A tryptophan sits in a helix of the target, a DUF4066 domain protein from Campylobacter, at a site where hydrophobic side chains mingle with acidic ones. The binder was a nanobody (VHH). All structures and binding effects described here were predicted, and none was measured.

Target sequence: MNVAIVMYDKMNLLSFSNVLSFLHSFDDINIKTCAFKQEIKDEFGVRIHPDVYAESIYGADVIIIPDGIGALTLRYDEIFLSWIKSASKTQIKIGLNLGTLILAGAGFLQGKEASIRGGYKNALGEYCKVSDLKALKSKDIISASEWADEIKEKLYEIFK

Starting nanobody: QVQLQESGGGLVQAGGSLRLSCTYSGQTSGITLLGWFRQAPGKERETVATIFTRNGFIQYADAVKGRFTISRDNAKDTVYLEMNSLKPEDTAVYYCASYVQLGRSSSRYNWGQGTQVTVSS

The two are predicted to dock like this:
Amino acid sequence: MNVAIVMYDKMNLLSFSNVLSFLHSFDDINIKTCAFKQEIKDEFGVRIHPDVYAESIYGADVIIIPDGIGALTLRYDEIFLSWIKSASKTQIKIGLNLGTLILAGAGFLQGKEASIRGGYKNALGEYCKVSDLKALKSKDIISASEWADEIKEKLYEIFK
Amino acid sequence: QVQLQESGGGLVQAGGSLRLSCTYSGQTSGITLLGWFRQAPGKERETVATIFTRNGFIQYADAVKGRFTISRDNAKDTVYLEMNSLKPEDTAVYYCASYVQLGRSSSRYNWGQGTQVTVSS
Repeated sequence: MNVAIVMYDKMNLLSFSNVLSFLHSFDDINIKTCAFKQEIKDEFGVRIHPDVYAESIYGADVIIIPDGIGALTLRYDEIFLSWIKSASKTQIKIGLNLGTLILAGAGFLQGKEASIRGGYKNALGEYCKVSDLKALKSKDIISASEWADEIKEKLYEIFK
Repeated sequence: QVQLQESGGGLVQAGGSLRLSCTYSGQTSGITLLGWFRQAPGKERETVATIFTRNGFIQYADAVKGRFTISRDNAKDTVYLEMNSLKPEDTAVYYCASYVQLGRSSSRYNWGQGTQVTVSS
């Protein structure tokens, strides 16, 4: 199973690290970190280099977008979103907290339901029906309002 | 700096065809994406077709798939959009755009000025 983890400027490094560490507990997973540029900086300026940059995400089975305040602006970034849209054929698209807004900006949430942490429900509501569940699967979309057992159970069902 | 110049827009009947051209110039070695975007009146600008130059992948918006073809002629520093089976809903200003890596963490978008495509019913 090919998994693309998206990295972006002002990504939350803890969110990224949590999902990466969790995925390493499974067998037969090929994880690639992907960014739109060669080097991104997390929310605090830590410089991170992806496995691949500025290449189409096409061919991934799963895309994962970690939490990050950078998603607040990137959800409107037309050229960045054109890159995210290269993941349109993935079987599952996973948004962690604000990372779900990048999926929303790419148009992946039309006719679907998603969760996000409190304070951002109105922003997500511009794109889809908003759930109060901590984690939710809606068609090909999995979204989470926090890194807790609920999202881990859904990820376990995918990667087991 | 990358400069982009579109041409080939115009008025065409529904079912007709047009070919748009975009010539790119300047410091083009850092280009990692070339693409066409469009903006209809009162709507947000949307992706039409893109080329990811590092690995040659081409992506189309669902609304144009099978009708539009993006291509690149490196010898002429030109990207094309061949538009067939045009519909009135394809009416928009079409923009050429590039994404350029200027350094490891520095990047820039470049936009052309746009060319009008009008599809009459």

Numbering is sequential along each chain and follows no antibody scheme. In the starting model, binder Phe52 in CDR2 rested on that tryptophan, Trp83. The framework covered target Glu78, Ile79 and Ser82, while CDR3 ran along the target loop from Phe36 to Glu39.

## Trial 1: Thr50Ser

Thr50Ser was predicted to destabilize the complex, so the starting design remained the current lead. In CDR2, the threonine had only grazed target Ser82, whereas serine hydrogen-bonded to it. That bond evidently was not enough, and binder Arg54 also lost its packing against target Glu55.

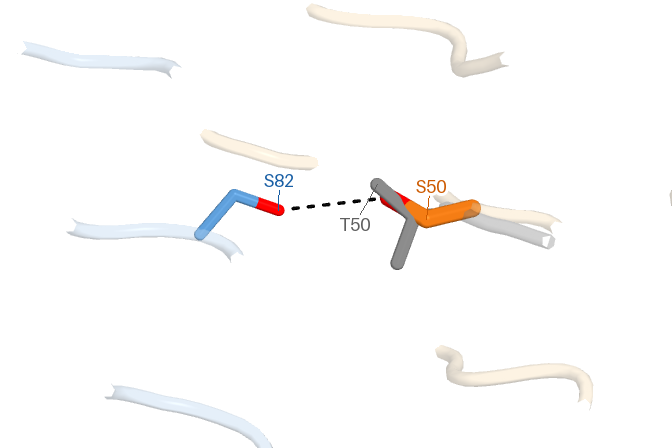
Thr50Ser beside target Ser82, with the old side chain gray, the new one orange and target residues blue. These views use one predicted model apiece and draw its polar contacts as dashes; the description keeps to bonds found in a majority of the models.

## Trial 2: Phe57His/Tyr109Glu

Phe57His/Tyr109Glu gave a predicted gain and became the current lead. In CDR2, histidine kept the ring contacts with target Ser56 and Tyr58 and added a hydrogen bond to Ser56. In CDR3, glutamate stayed against target Ile79 but traded a hydrogen bond to target Asp77 for a potentially repulsive approach.

Target Glu78 also changed partners, leaving its salt bridge with binder Arg45 to hydrogen-bond with binder Thr47, and binder Ala97 met target Ile79. Neither mutation could be credited alone.

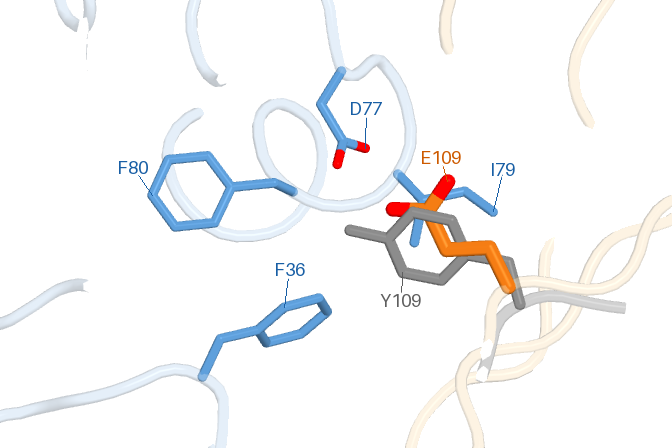
Tyr109Glu with target Phe36, Asp77, Ile79 and Phe80.

## Trial 3: Arg54Tyr

Arg54Tyr brought a predicted loss. Tyrosine preserved this CDR2 position's packing against target Tyr53 and Ala54, but not arginine's hydrogen bond to the Tyr53 backbone or its salt bridge with target Glu55. A neutral ring probably could not replace those polar interactions.

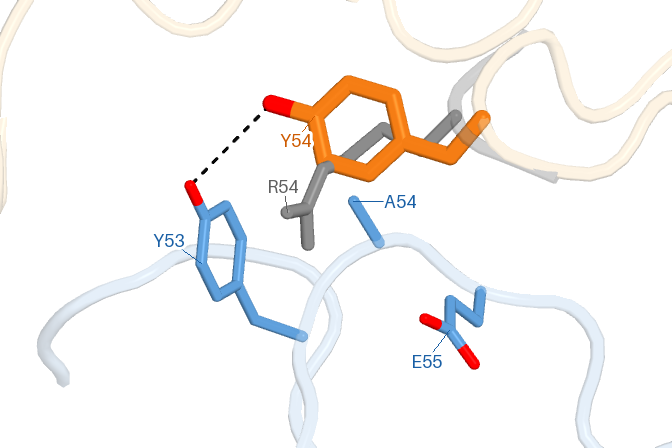
Arg54Tyr with target Tyr53, Ala54 and Glu55.

## Trial 4: Tyr99Phe

Tyr99Phe left predicted stability about the same and was not adopted. The CDR3 ring still lay against target Phe36 and Ile79 and now touched target Lys37, which lost its hydrogen bond with the backbone of binder Ser105. The tyrosine hydroxyl appeared dispensable.

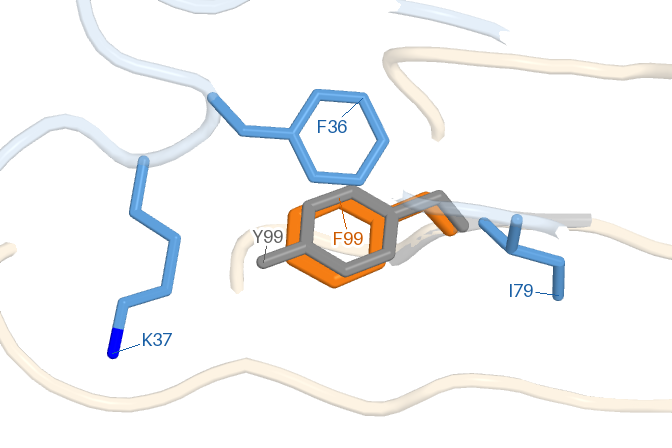
Tyr99Phe with target Phe36, Lys37 and Ile79.

## Trial 5: Leu33Val/Tyr99Thr

Leu33Val/Tyr99Thr was predicted to destabilize the complex. Both smaller residues still met target Phe36, but threonine no longer reached target Ile79, which the CDR1 valine picked up. Target Glu78 reverted from binder Thr47 to Arg45. Losing the ring may have mattered, though the pair did not isolate it.

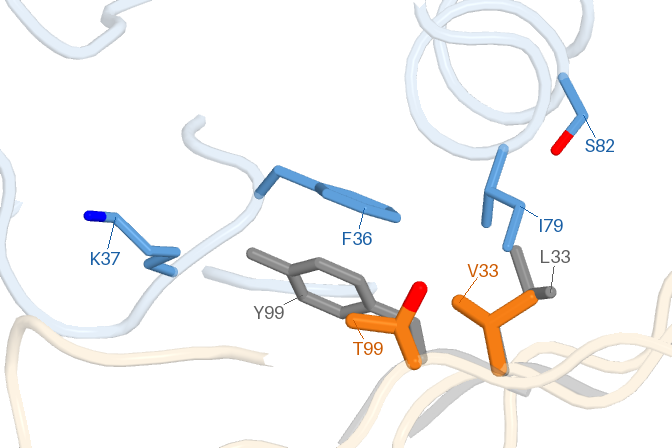
Leu33Val/Tyr99Thr with target Phe36, Lys37, Ile79 and Ser82.

## Trial 6: Arg104Tyr

A predicted loss followed Arg104Tyr. This CDR3 residue retained its packing with target Gln38, Glu39 and His49 and its main-chain hydrogen bond to Glu39. Removing a positive charge near that glutamate may have hurt, as may the loss of binder Thr47's bonds to target Glu78.

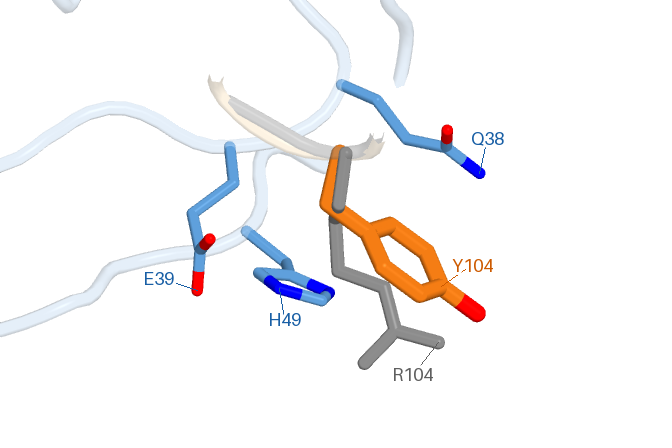
Arg104Tyr with target Gln38, Glu39 and His49.

## Trial 7: Phe52Ile

Phe52Ile was predicted to destabilize the complex severely. Phenylalanine had spanned target Ser56, Trp83 and Ser86; isoleucine kept the first two but touched Glu55 instead of Ser86. Target Glu78 again switched to binder Arg45. A branched side chain probably filled this space less well than a flat ring.

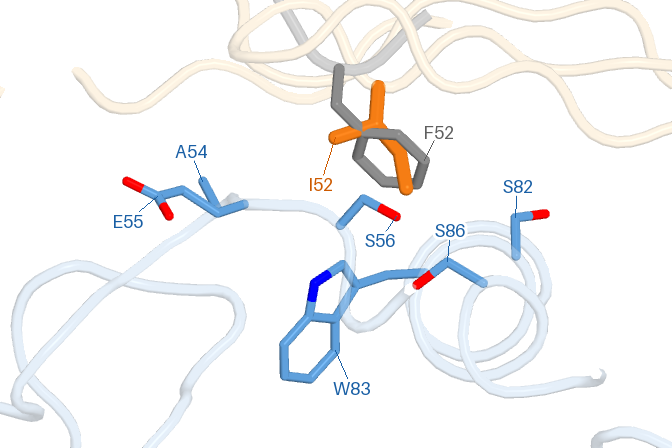
Phe52Ile with target Ala54, Glu55, Ser56, Ser82, Trp83 and Ser86.

## Trial 8: Gln101Tyr/Glu109Arg

Gln101Tyr/Glu109Arg, both in CDR3, produced a predicted loss. Arginine turned the like-charge encounter with target Asp77 into a salt bridge. Tyrosine, however, gave up glutamine's contact with target Tyr53 and its hydrogen bond to the target Gln38 backbone. The bonds from binder Arg104 and Thr47 to target Glu39 and Glu78, respectively, also disappeared. Together these losses may have outweighed the better charge match.

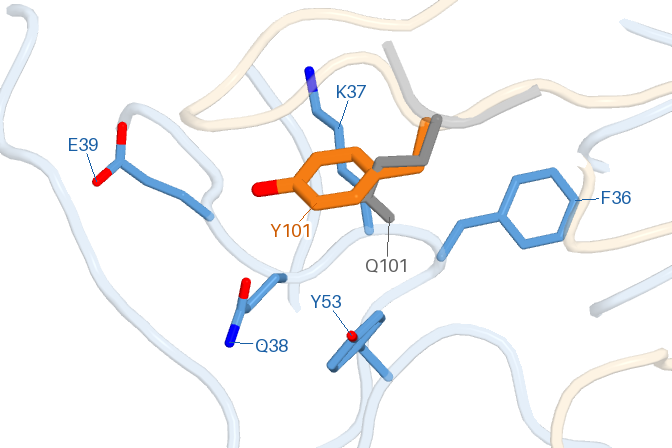
Gln101Tyr with target Phe36, Lys37, Gln38, Glu39 and Tyr53.

## Trial 9: Leu33Tyr/Phe52Leu

Leu33Tyr/Phe52Leu was predicted to destabilize the complex. Tyrosine kept target Phe36, reached Ile79 and hydrogen-bonded to Ser82, which lost contact with binder Phe37. The new leucine, like isoleucine earlier, exchanged target Ser86 for Glu55. This was consistent with a need for the ring at binder position 52, without proving it.

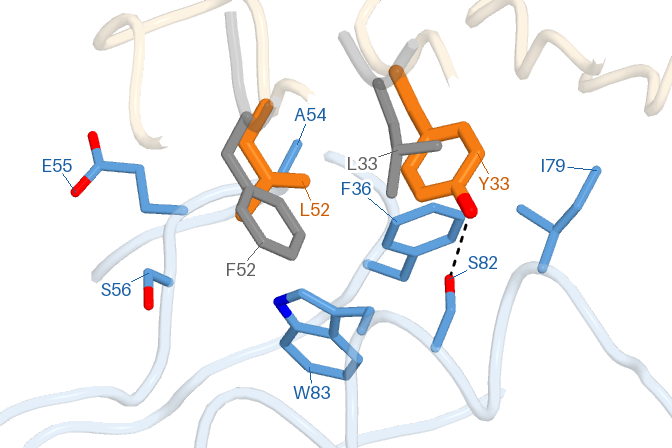
Leu33Tyr/Phe52Leu with target Phe36, Ala54, Glu55, Ser56, Ile79, Ser82 and Trp83.

## Trial 10: Ser98Asp/Asn110Leu

With Ser98Asp/Asn110Leu, the predicted loss was large. Before and after, CDR3 position 98 only brushed target Ile79, and position 110 had no lasting target contact. Binder Ala97 left Ile79 and binder Thr47 released target Glu78, but the mutated residues' own contacts did not explain the result.

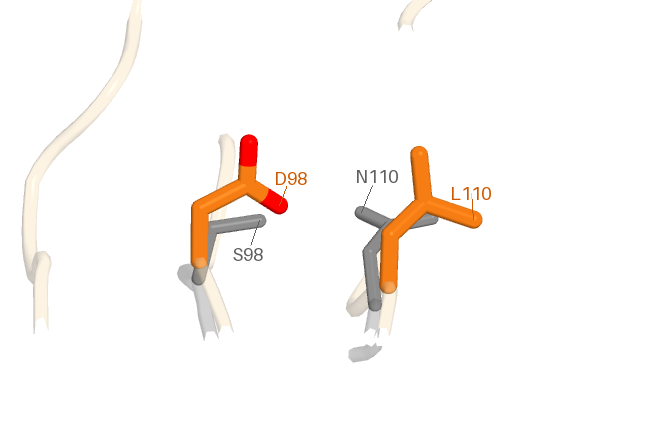
Ser98Asp/Asn110Leu, with no target residue near enough to draw.

## Trial 11: Leu33Ile/Ser98Ile

Leu33Ile/Ser98Ile was predicted to destabilize the complex strongly. Binder position 33 still met target Phe36, position 98 remained marginal to target Ile79, and target Glu78 returned to binder Arg45. With direct contacts so little changed, branching close to the backbone may have disturbed the loops.

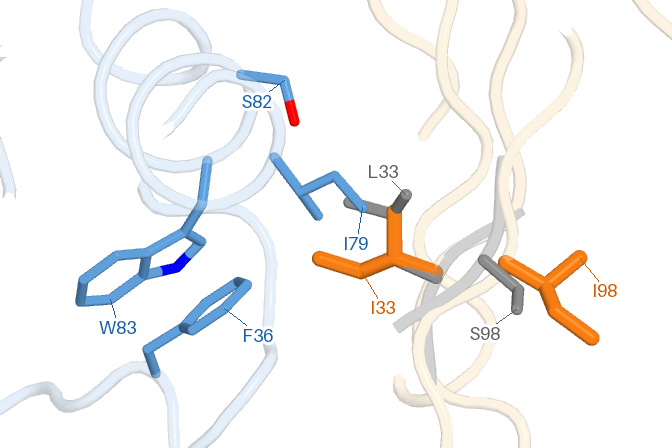
Leu33Ile/Ser98Ile with target Phe36, Ile79, Ser82 and Trp83.

## Trial 12: Arg54Lys/Tyr99Asn

Arg54Lys/Tyr99Asn led to a large predicted loss. The variant could not be placed reliably on the target, so its contacts were unknown. The mutations removed both the guanidinium group that had engaged target Tyr53 and Glu55 and the ring that had covered target Phe36 and Ile79; either could have contributed.

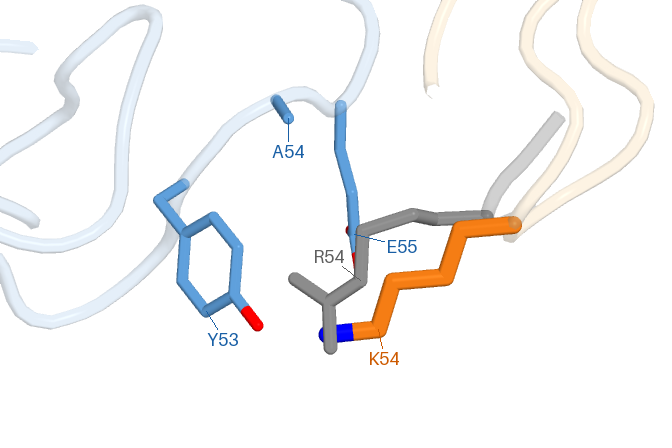
Arg54Lys, laid onto the earlier design's pose, with target Tyr53, Ala54 and Glu55.

## Trial 13: Tyr99Lys/Ser105Gly

Tyr99Lys/Ser105Gly came out as a predicted loss. Lysine still reached target Phe36 and Ile79, but brought a charge to a hydrophobic patch. Glycine, also in CDR3, kept the backbone hydrogen bond to target Lys37 while losing contact with target Glu39, and may have loosened the loop. Their effects could not be separated.

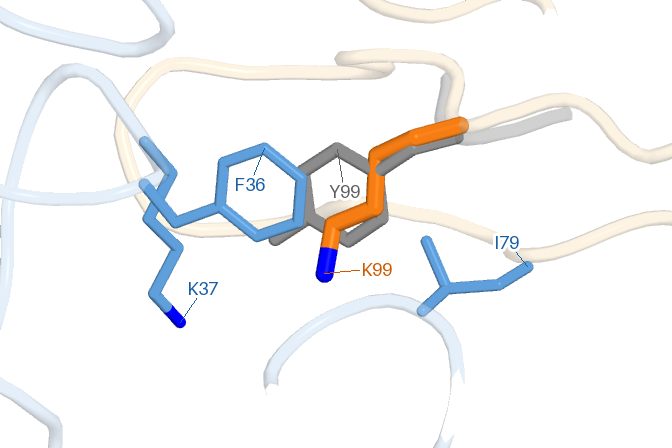
Tyr99Lys with target Phe36, Lys37 and Ile79.

## Trial 14: Thr32Ile/Arg104Leu

Thr32Ile/Arg104Leu was predicted to destabilize the complex sharply. CDR1 position 32 stayed against target Ala54. Leucine held on to target Gln38 and Glu39 but fell short of His49, and binder Gln101 left target Lys37. Arginine's length and charge may have been missed, although the isoleucine could share responsibility.

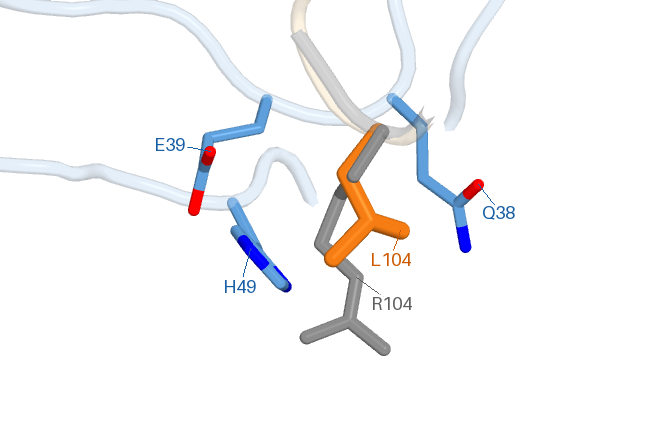
Arg104Leu with target Gln38, Glu39 and His49.

## Trial 15: Tyr99Trp

Tyr99Trp caused a large predicted loss. Tryptophan touched target Phe36 and Ile79 just as tyrosine had, and only binder Arg104's packing against target Glu39 vanished. The contacts explained little, but since phenylalanine was tolerated, the double ring was probably too bulky.

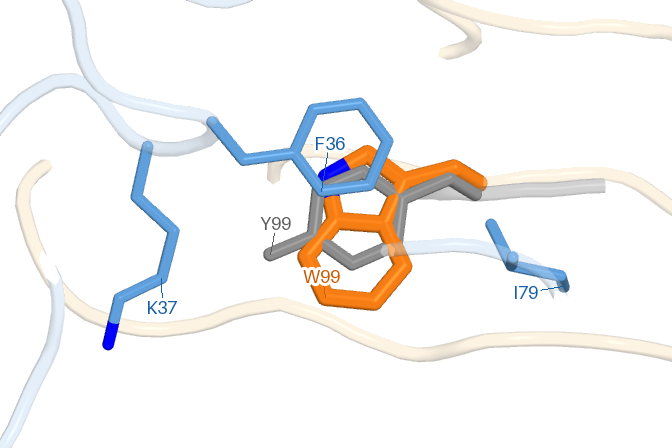
Tyr99Trp with target Phe36, Lys37 and Ile79.

## Trial 16: Gln59Glu/Ser98Arg

Gln59Glu/Ser98Arg was predicted to destabilize the complex. Glutamate kept the CDR2 contact with target Ser86, and arginine, like serine, scarcely reached target Ile79. Neither new charge found a salt-bridge partner, and target Glu78 went back to binder Arg45. The cause remained unclear.

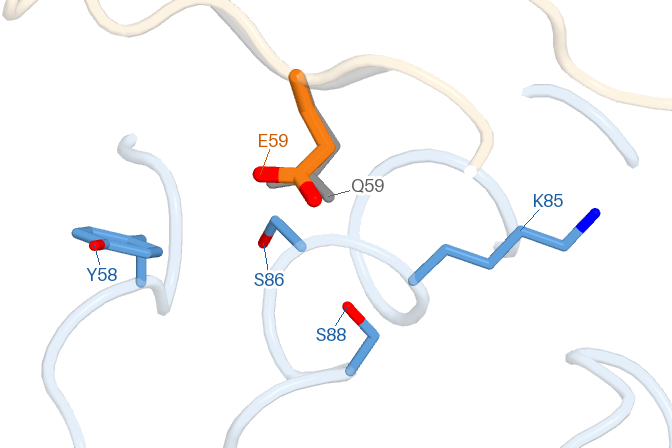
Gln59Glu with target Tyr58, Lys85, Ser86 and Ser88.

## Trial 17: Asn55Asp

Asn55Asp was predicted to stabilize the complex and was carried into the current lead. In CDR2, asparagine had simply rested against target Glu55. Aspartate also hydrogen-bonded to the backbone and side chain of target Ser56, which gave up its bond to binder His57, while binder Gln59 gained one to target Ser88. A carboxylate is a strong hydrogen-bond acceptor, which probably outweighed the nearby negative charge of Glu55.

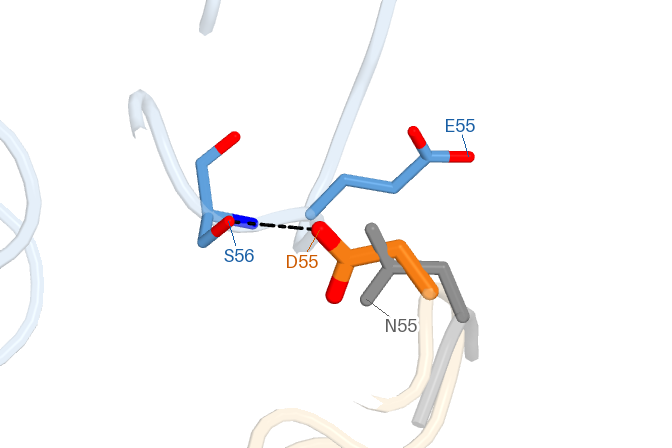
Asn55Asp with target Glu55 and Ser56.

## Trial 18: Phe52Gln

Phe52Gln gave a large predicted loss against the current lead and was dropped. Glutamine retained only target Ser56, losing Trp83 and Ser86, and binder Thr47 no longer bonded to target Glu78. A flexible polar side chain was apparently a poor substitute for a ring against the tryptophan.

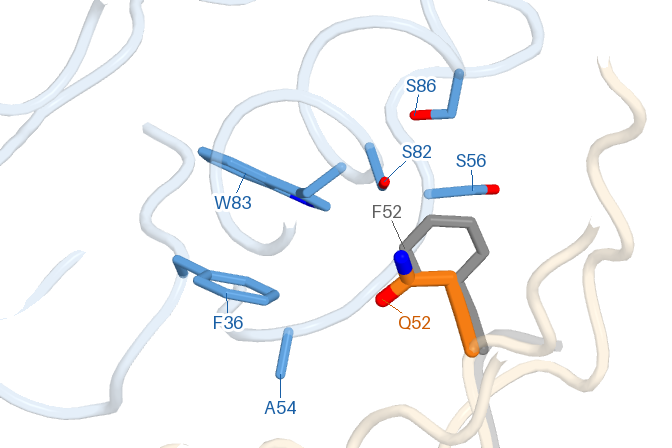
Phe52Gln with target Phe36, Ala54, Ser56, Ser82, Trp83 and Ser86.

## The resulting design

The best design carried Asn55Asp/Phe57His/Tyr109Glu. It showed a large predicted gain over the start, with a confidently modelled interface.

Final nanobody: QVQLQESGGGLVQAGGSLRLSCTYSGQTSGITLLGWFRQAPGKERETVATIFTRDGHIQYADAVKGRFTISRDNAKDTVYLEMNSLKPEDTAVYYCASYVQLGRSSSRENWGQGTQVTVSS

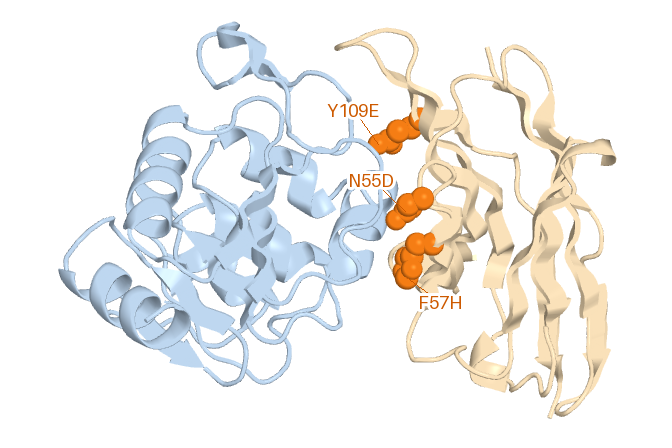
The whole final complex, with the target pale blue, the binder pale orange and side chains that differ from the start as orange spheres.

## What the target wants

The predictions favored two aromatic anchors on the binder: phenylalanine at 52, against target Trp83 and Ser86, and tyrosine or phenylalanine at 99, against target Phe36 and Ile79. Around them, they favored aspartate at 55 to accept hydrogen bonds from target Ser56, and arginines at 54 and 104, near target Glu55 and Glu39. Binder His57 and Glu109 were supported only as a pair.

Binder Leu33, Ser98 and Gln101 seemed best left alone, though they were only changed alongside other positions. The hydrogen bonds from binder Thr47 to target Glu78 often vanished in predicted losses, but keeping them was no guarantee.

The predictions argued against aliphatic or polar replacements at 52, against tryptophan at 99 and, less directly, against small or charged residues there. They also discouraged judging a mutation by one contact, since a new hydrogen bond or salt bridge could accompany a predicted loss, while both predicted gains placed like charges close together.